The target was an acyl carrier protein from Rhodobacterales, one of a family that ferries growing acyl chains between enzymes.

Target sequence: MWRAFDLTNGTINRASVVEFLEAELGVDLSDVANGDPLFSTGIVDSFALVTLMMYLEQQGGFRINPGDVTLDNFDTIDRIVAFCNRALV

The design began as a helical minibinder of 88 residues.

Starting binder sequence: SPEREYEIKRRTLVEKVRRRYPGVSEEKINKLIDKYGLERAIAVFERIREVEEEYERLIEEEEDEEEARRKKAQYLKIIKLILKSLEQ

Predicted starting complex, target first:
Amino acid sequence: MWRAFDLTNGTINRASVVEFLEAELGVDLSDVANGDPLFSTGIVDSFALVTLMMYLEQQGGFRINPGDVTLDNFDTIDRIVAFCNRALV
Amino acid sequence: SPEREYEIKRRTLVEKVRRRYPGVSEEKINKLIDKYGLERAIAVFERIREVEEEYERLIEEEEDEEEARRKKAQYLKIIKLILKSLEQ
Repeated sequence: MWRAFDLTNGTINRASVVEFLEAELGVDLSDVANGDPLFSTGIVDSFALVTLMMYLEQQGGFRINPGDVTLDNFDTIDRIVAFCNRALV
Repeated sequence: SPEREYEIKRRTLVEKVRRRYPGVSEEKINKLIDKYGLERAIAVFERIREVEEEYERLIEEEEDEEEARRKKAQYLKIIKLILKSLEQ
């Protein structure tokens, strides 16, 4: 069984994704729950989304296929974390 | 000087982006630089270029004509989403 803590460079979880969006990209998440839409509401624009992808690739040691860049995978903090957990498996 | 190096990098980024994506105005590129920082903007556009080159290579290597068409359609959809926000 492959375990989620088998990391290459860093940790990907809800807290680290929130910290990256707030601290590095200046996204205001104060009224945003982990299941609230980010991209479809415009809280996270496409440029910020690509920057987040690069952060996730670096932290997880994997490459995100362009075809996986969808709202189903990226439109909430919960979806982003779930996607990364699947990519690490 | 740091100011001269910054200006050279900014102009270089604008030229590269506009050559590859002529629909993206210099004003929009400068707004992205102001919002996210020059170094981050450079890295993001380089990542977009890398994704494009990888897709182009995959399409060229694909011998199944129908599969090559599917990959091209998927690539255009993703690139349109990224560039649409930059062209507004």

The target's site was a largely hydrophobic surface, including L25, F47, V50, M54 and P66, bordered by the acidic E24, D45 and E57. Every structure and binding effect described here was computed, not measured. All substitutions were in the binder, and each trial was compared with the best design so far, called the working design.

## Trial 1: positions 44 and 86

The substitutions were V to H at position 44 and L to M at position 86. V44 had packed against the target's F47, V50 and T51, while L86 only grazed F47. The predicted outcome for engagement of the target was a loss. No reliable pose emerged, perhaps because a polar ring fitted poorly where valine had sat.

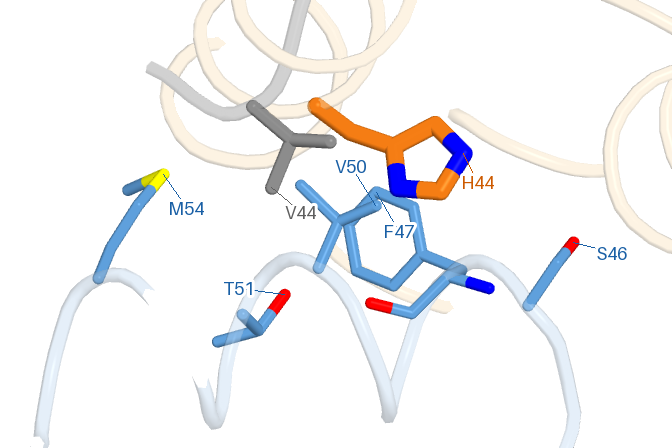
V to H at position 44 near the target's F47, V50 and T51, with the old side chain gray, the new one orange and target residues blue. Here and below, any dashes link polar atoms that lie close in one sampled model; a bond that most other predictions lack is treated as absent in the text.

## Trial 2: positions 36 and 55

This trial combined Y to F at position 36 with Y to I at position 55. Y36 had touched the target's L25 and F47 and hydrogen-bonded to D45; the binder's Y55 had rested on target P66. In predicted binding, the variant underperformed the working design. Its placement was uncertain, and losing the hydroxyl that could bond to D45 may have contributed.

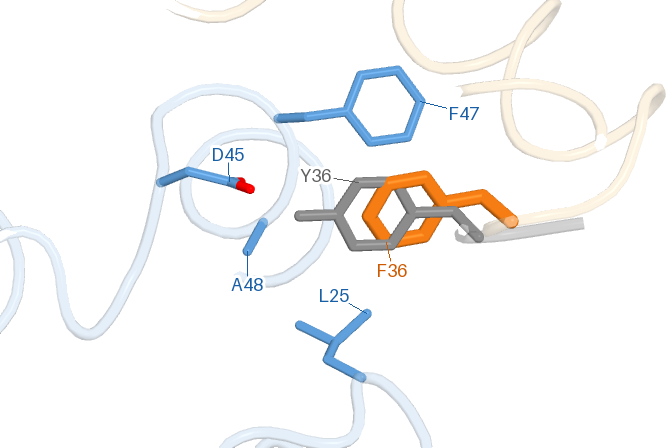
Y to F at position 36, with the target's L25, D45, F47 and A48.

## Trial 3: positions 40 and 48

The changes were R to L at position 40 and I to V at position 48. R40 had formed a salt bridge and backbone hydrogen bond with the target's E24 and touched L25 and T51; I48 had met V50. One would expect this variant to bind more weakly than the working design. It had no dependable pose, possibly because leucine offered E24 no polar partner.

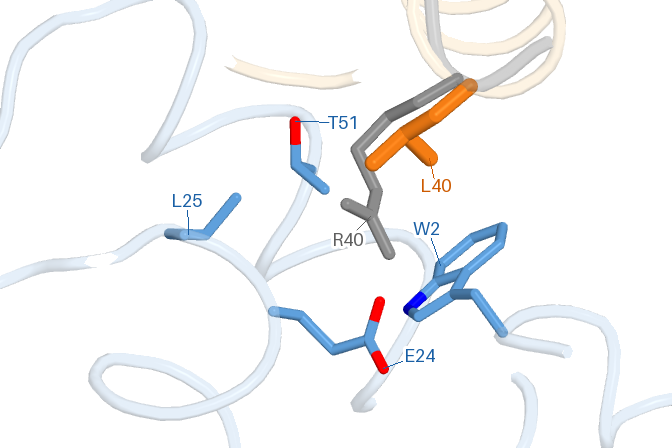
R to L at position 40, with the target's W2, E24, L25 and T51.

## Trial 4: position 43

A to V at position 43 enlarged a residue that had barely reached the target's M54. The computed outcome was a loss. The variant could not be placed with confidence; valine's branching may have suited this helical position poorly.

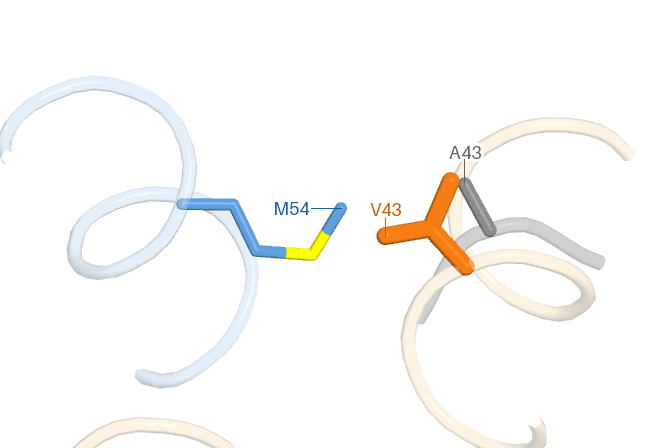
A to V at position 43 near the target's M54, with the binders superimposed.

## Trial 5: positions 43 and 81

This trial paired A to R at position 43 with L to K at position 81. The old residues had brushed the target's M54 and S46, respectively. The variant's modelled binding outperformed that of the working design, and both substitutions were carried forward. R43 lightly touched the target's M54 and Q58, K81 packed against F39, and the binder's I82 shifted from V50 to F47. Long, flexible side chains may have suited these margins, though neither could be credited alone.

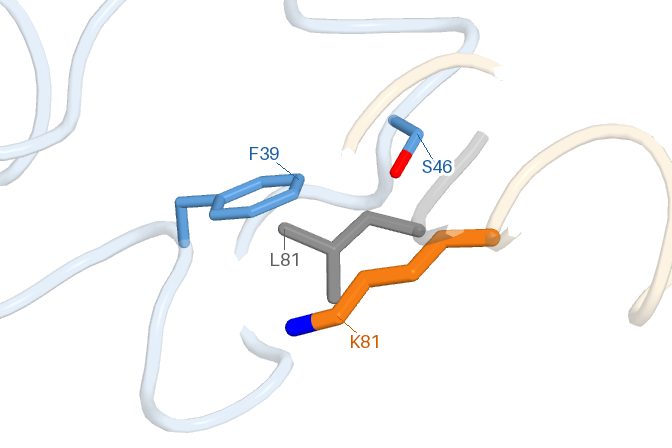
L to K at position 81 near the target's F39 and S46, with the binders superimposed.

## Trial 6: position 71

K to L at position 71 replaced a lysine with no lasting target contact. Weaker binding would be expected of this variant. The leucine made no steady contact either. Elsewhere, the binder's I82 left target F47 while other contacts formed with V50 and S46, so the contacts gave no clear explanation.

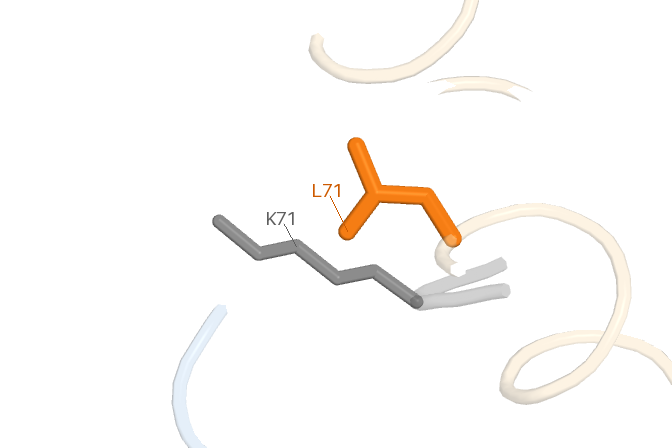
K to L at position 71, with the binders superimposed and no target residue near enough to draw.

## Trial 7: positions 29 and 40

The substitutions were I to L at position 29 and R to N at position 40. I29 had made no steady target contact; R40 had paired with the target's E24 and touched L25 and T51. The predicted outcome was a large improvement, and both were kept.

L29 still lacked steady contact, but N40 hydrogen-bonded to the target's W2 and E24 and packed against T51. The binder's Y36 gained target A48 and I82 regained V50, while Y55 left P66. A compact amide may have allowed a closer fit while still satisfying E24, although L29 could have helped through the fold.

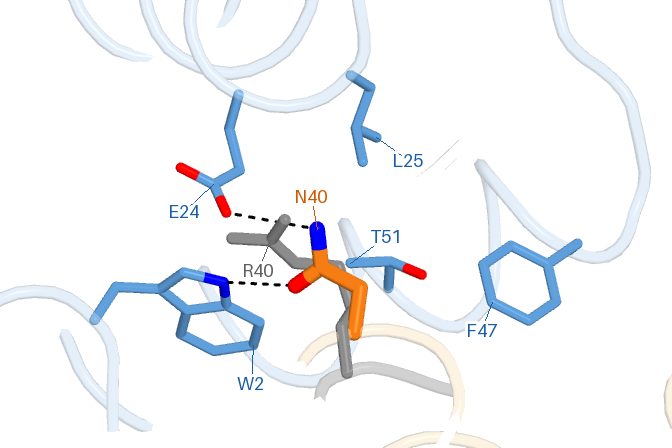
R to N at position 40, with the target's W2, E24, L25, F47 and T51.

## Trial 8: positions 47 and 75

This trial combined R to L at position 47 with Y to R at position 75. R47 had formed a salt bridge with the target's E57, bonded to the I64 backbone and touched M53 and M54, despite the like-charged R63 nearby. Y75 had lain against target N65 and P66. Predicted binding fell far below that of the working design. No convincing pose remained, plausibly because a charge pair and aromatic packing were removed together.

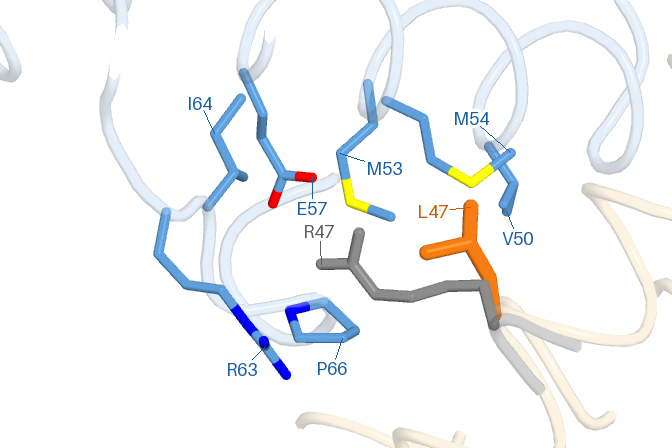
R to L at position 47 near the target's M53, M54, E57, R63 and I64, with the binders superimposed.

## Trial 9: position 71

K to L at position 71 was tried on the updated working design, where the lysine still had no steady target contact. One would expect this variant to bind much more weakly. The leucine only skimmed the target's P66 and G67. The binder's Y55 regained P66, but Y36 lost A48 and N40 lost its bond to E24, suggesting a shift that disturbed the other end of the interface.

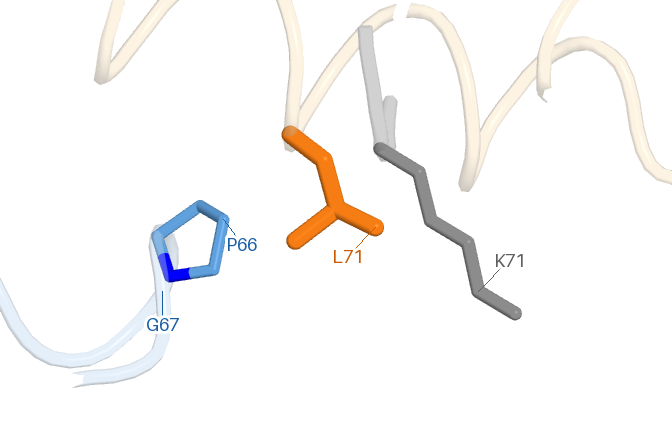
K to L at position 71, with the target's P66 and G67.

## Trial 10: position 72

K to F at position 72 replaced another lysine without a stable target contact. The computed outcome was an improvement, and the substitution was retained. F72 packed against the target's P66, probably because an aromatic face fits well against a proline ring. The binder's R43 also settled on target M54, and Q74 touched T70 and bonded to the target's L71 backbone, though I82 left V50.

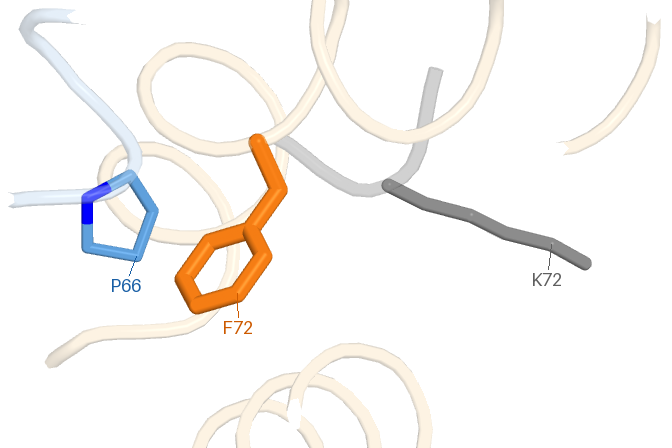
K to F at position 72 near the target's P66, with the binders superimposed.

## Trial 11: position 41

A to S at position 41 altered a residue that had just reached the target's F47. Modelled binding paralleled that of the working design, which was kept. Serine touched F47 just as lightly, so the hydroxyl apparently added little.

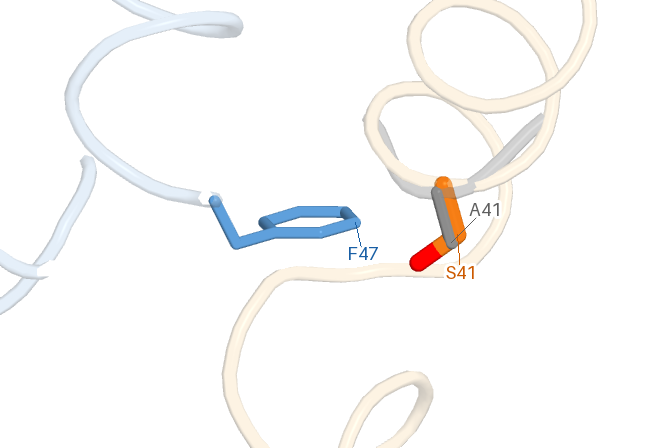
A to S at position 41, with the target's F47.

## Trial 12: position 71

K to H at position 71 replaced a lysine that now grazed the target's P66 and G67. One would expect about equally tight binding, and the substitution was not adopted. H71 packed against target G67 and formed a backbone-to-backbone hydrogen bond with it, while the binder's R43 reached W2. These additions brought no evident benefit.

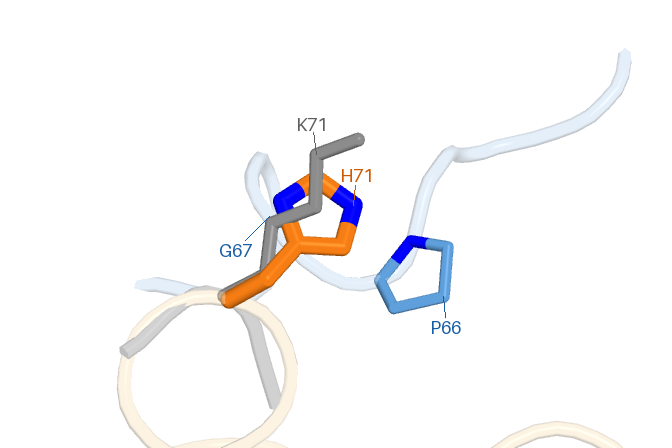
K to H at position 71, with the target's P66 and G67.

## Trial 13: positions 43 and 72

R to A at position 43 and F to K at position 72 restored the starting residues. R43 had packed against the target's M54, and F72 against P66. The predicted outcome was a loss. Both contacts became faint, and the binder's Q74 lost its hydrogen bond, though I78 gained target V69. Given trial 10, removing the aromatic ring probably contributed.

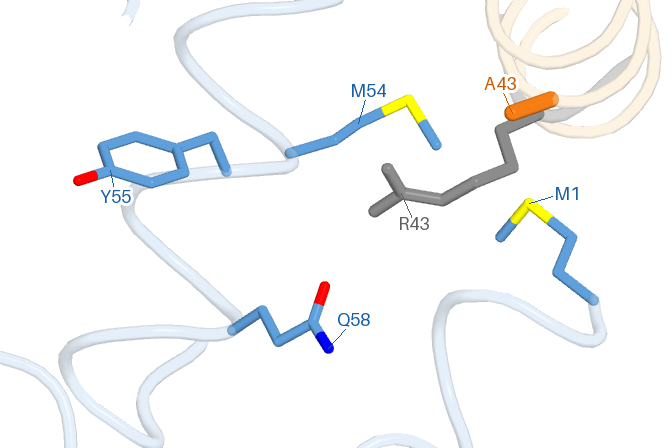
R to A at position 43, with the target's M1, M54, Y55 and Q58.

## Trial 14: positions 40 and 47

The changes were N to D at position 40 and R to I at position 47. N40 had bonded to the target's E24 and touched T51; R47 had paired with E57 and touched M54. In predicted binding, the variant greatly underperformed the working design. D40 still met T51 but placed a negative charge beside E24, while I47 packed against V50 and M54 without the salt bridge. Either electrostatic change could have been responsible.

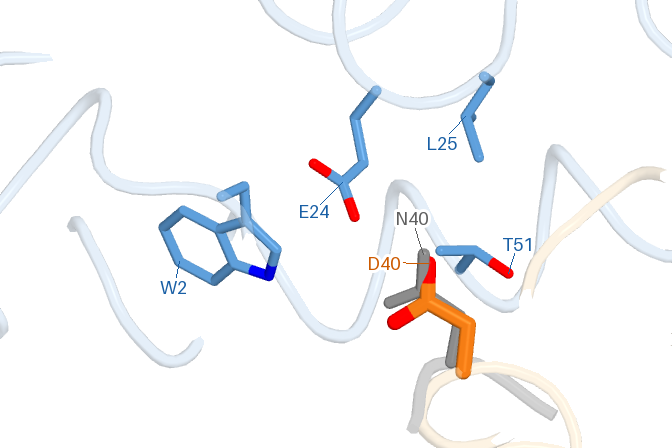
N to D at position 40, with the target's W2, E24, L25 and T51.

## Trial 15: positions 43 and 74

This trial paired R to A at position 43 with Q to G at position 74. R43 had rested on the target's M54; Q74 had touched T70 and bonded to its L71 backbone. The variant would be expected to bind about as tightly as the working design, which stayed unchanged. A43 still packed against target M54, G74 grazed V69, and the binder's K71 gained a backbone bond to G67. Neither long side chain appeared essential.

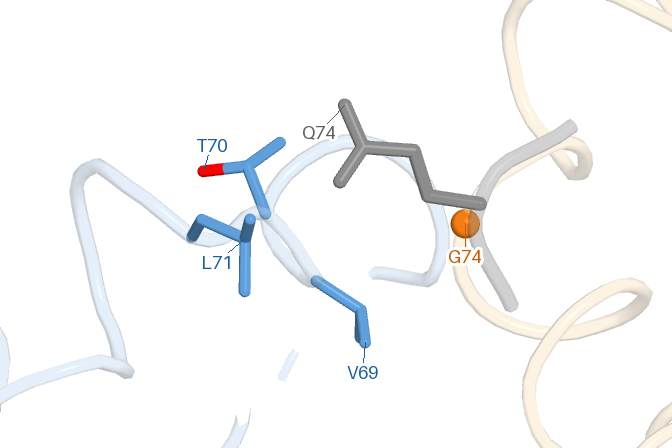
Q to G at position 74, with the target's V69, T70 and L71.

## Trial 16: positions 32 and 44

The substitutions were L to Y at position 32 and V to I at position 44. Both old residues had touched the target's F47, and V44 also V50 and T51. The computed outcome was a loss. The replacements kept those contacts and I44 added M54, but the binder's Y36 lost target A48 and N40 lost T51. Extra bulk may have held the neighbouring residues away.

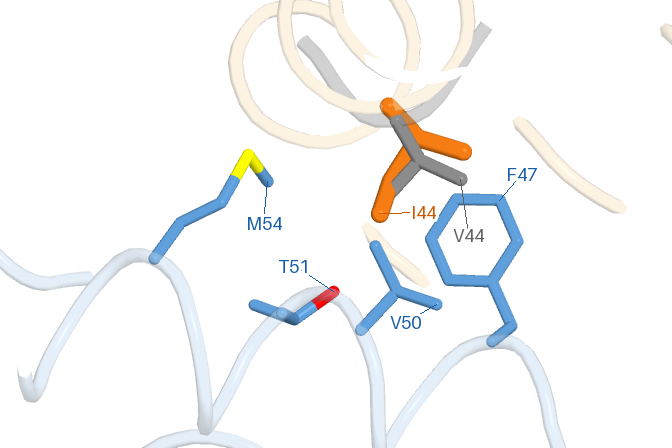
V to I at position 44, with the target's F47, V50, T51 and M54.

## Trial 17: positions 72 and 74

This trial combined F to K at position 72 with Q to V at position 74. F72 had lain against the target's P66, and Q74 had engaged its T70 and L71. Modelled binding fell short of the working design's. K72 still met target P66, V74 touched V69, and the binder's K71 bonded to the G67 backbone. As in trial 13, lysine seemed a poorer partner for the proline, though valine may have shared the cost.

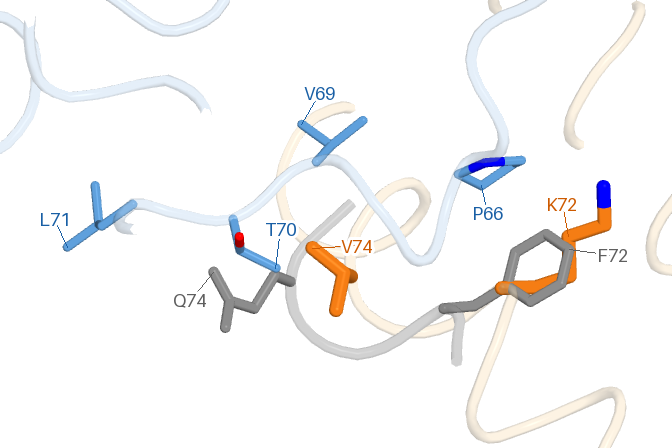
F to K at position 72 and Q to V at position 74, with the target's P66, V69, T70 and L71.

## Trial 18: positions 36 and 43

The changes were Y to L at position 36 and R to I at position 43. Y36 had spanned the target's L25, D45, F47 and A48, hydrogen-bonding to D45; R43 had touched M54. One would expect far weaker binding than with the working design. L36 retained only F47, while I43 still met M54. Losing tyrosine's reach and hydroxyl was a likely cause, although branching at position 43 had also fared poorly in trial 4.

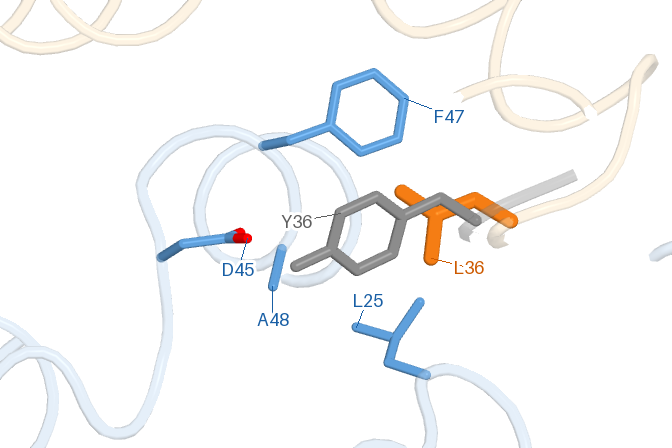
Y to L at position 36, with the target's L25, D45, F47 and A48.

## The final design and its interface

The best design came from trial 10 and carried the new residues L29, N40, R43, F72 and K81. It had a confidently modelled interface and was predicted to bind far better than the start.

Final binder sequence: SPEREYEIKRRTLVEKVRRRYPGVSEEKLNKLIDKYGLENAIRVFERIREVEEEYERLIEEEEDEEEARRKFAQYLKIIKKILKSLEQ

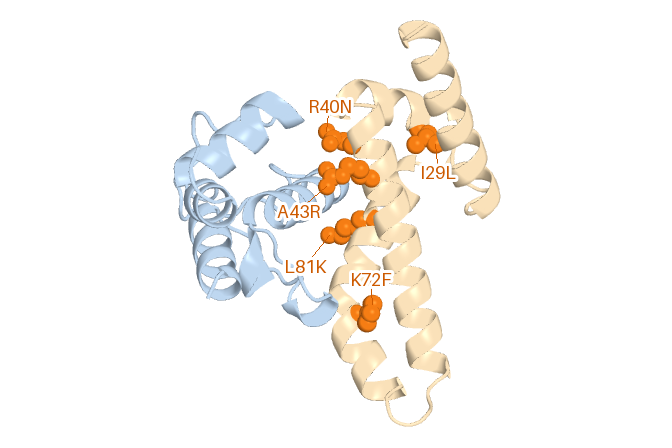
The final complex, with the target pale blue, the binder pale orange and side chains that differ from the start as orange spheres.

The predictions favored hydrophobic coverage of the target's F47 and V50 surface, supplied by the binder's L32, V44 and I82, with I78 alongside on F39, S46 and L49. Aromatic residues at binder positions 72 and 75 covered target P66. Around the acidic border, the favored binder residues were Y36 for D45, the small neutral amide N40 for E24, and the positive R47 for E57, although these preferences came from paired substitutions.

Binder positions 41 and 74 appeared more tolerant, and position 43 accommodated arginine or alanine. The predictions argued against extra bulk around target F47, negative charge beside E24, and hydrophobic replacements for the polar partners of the target's acids. They also disfavored valine or isoleucine at binder position 43, leucine at 71 and lysine at 72.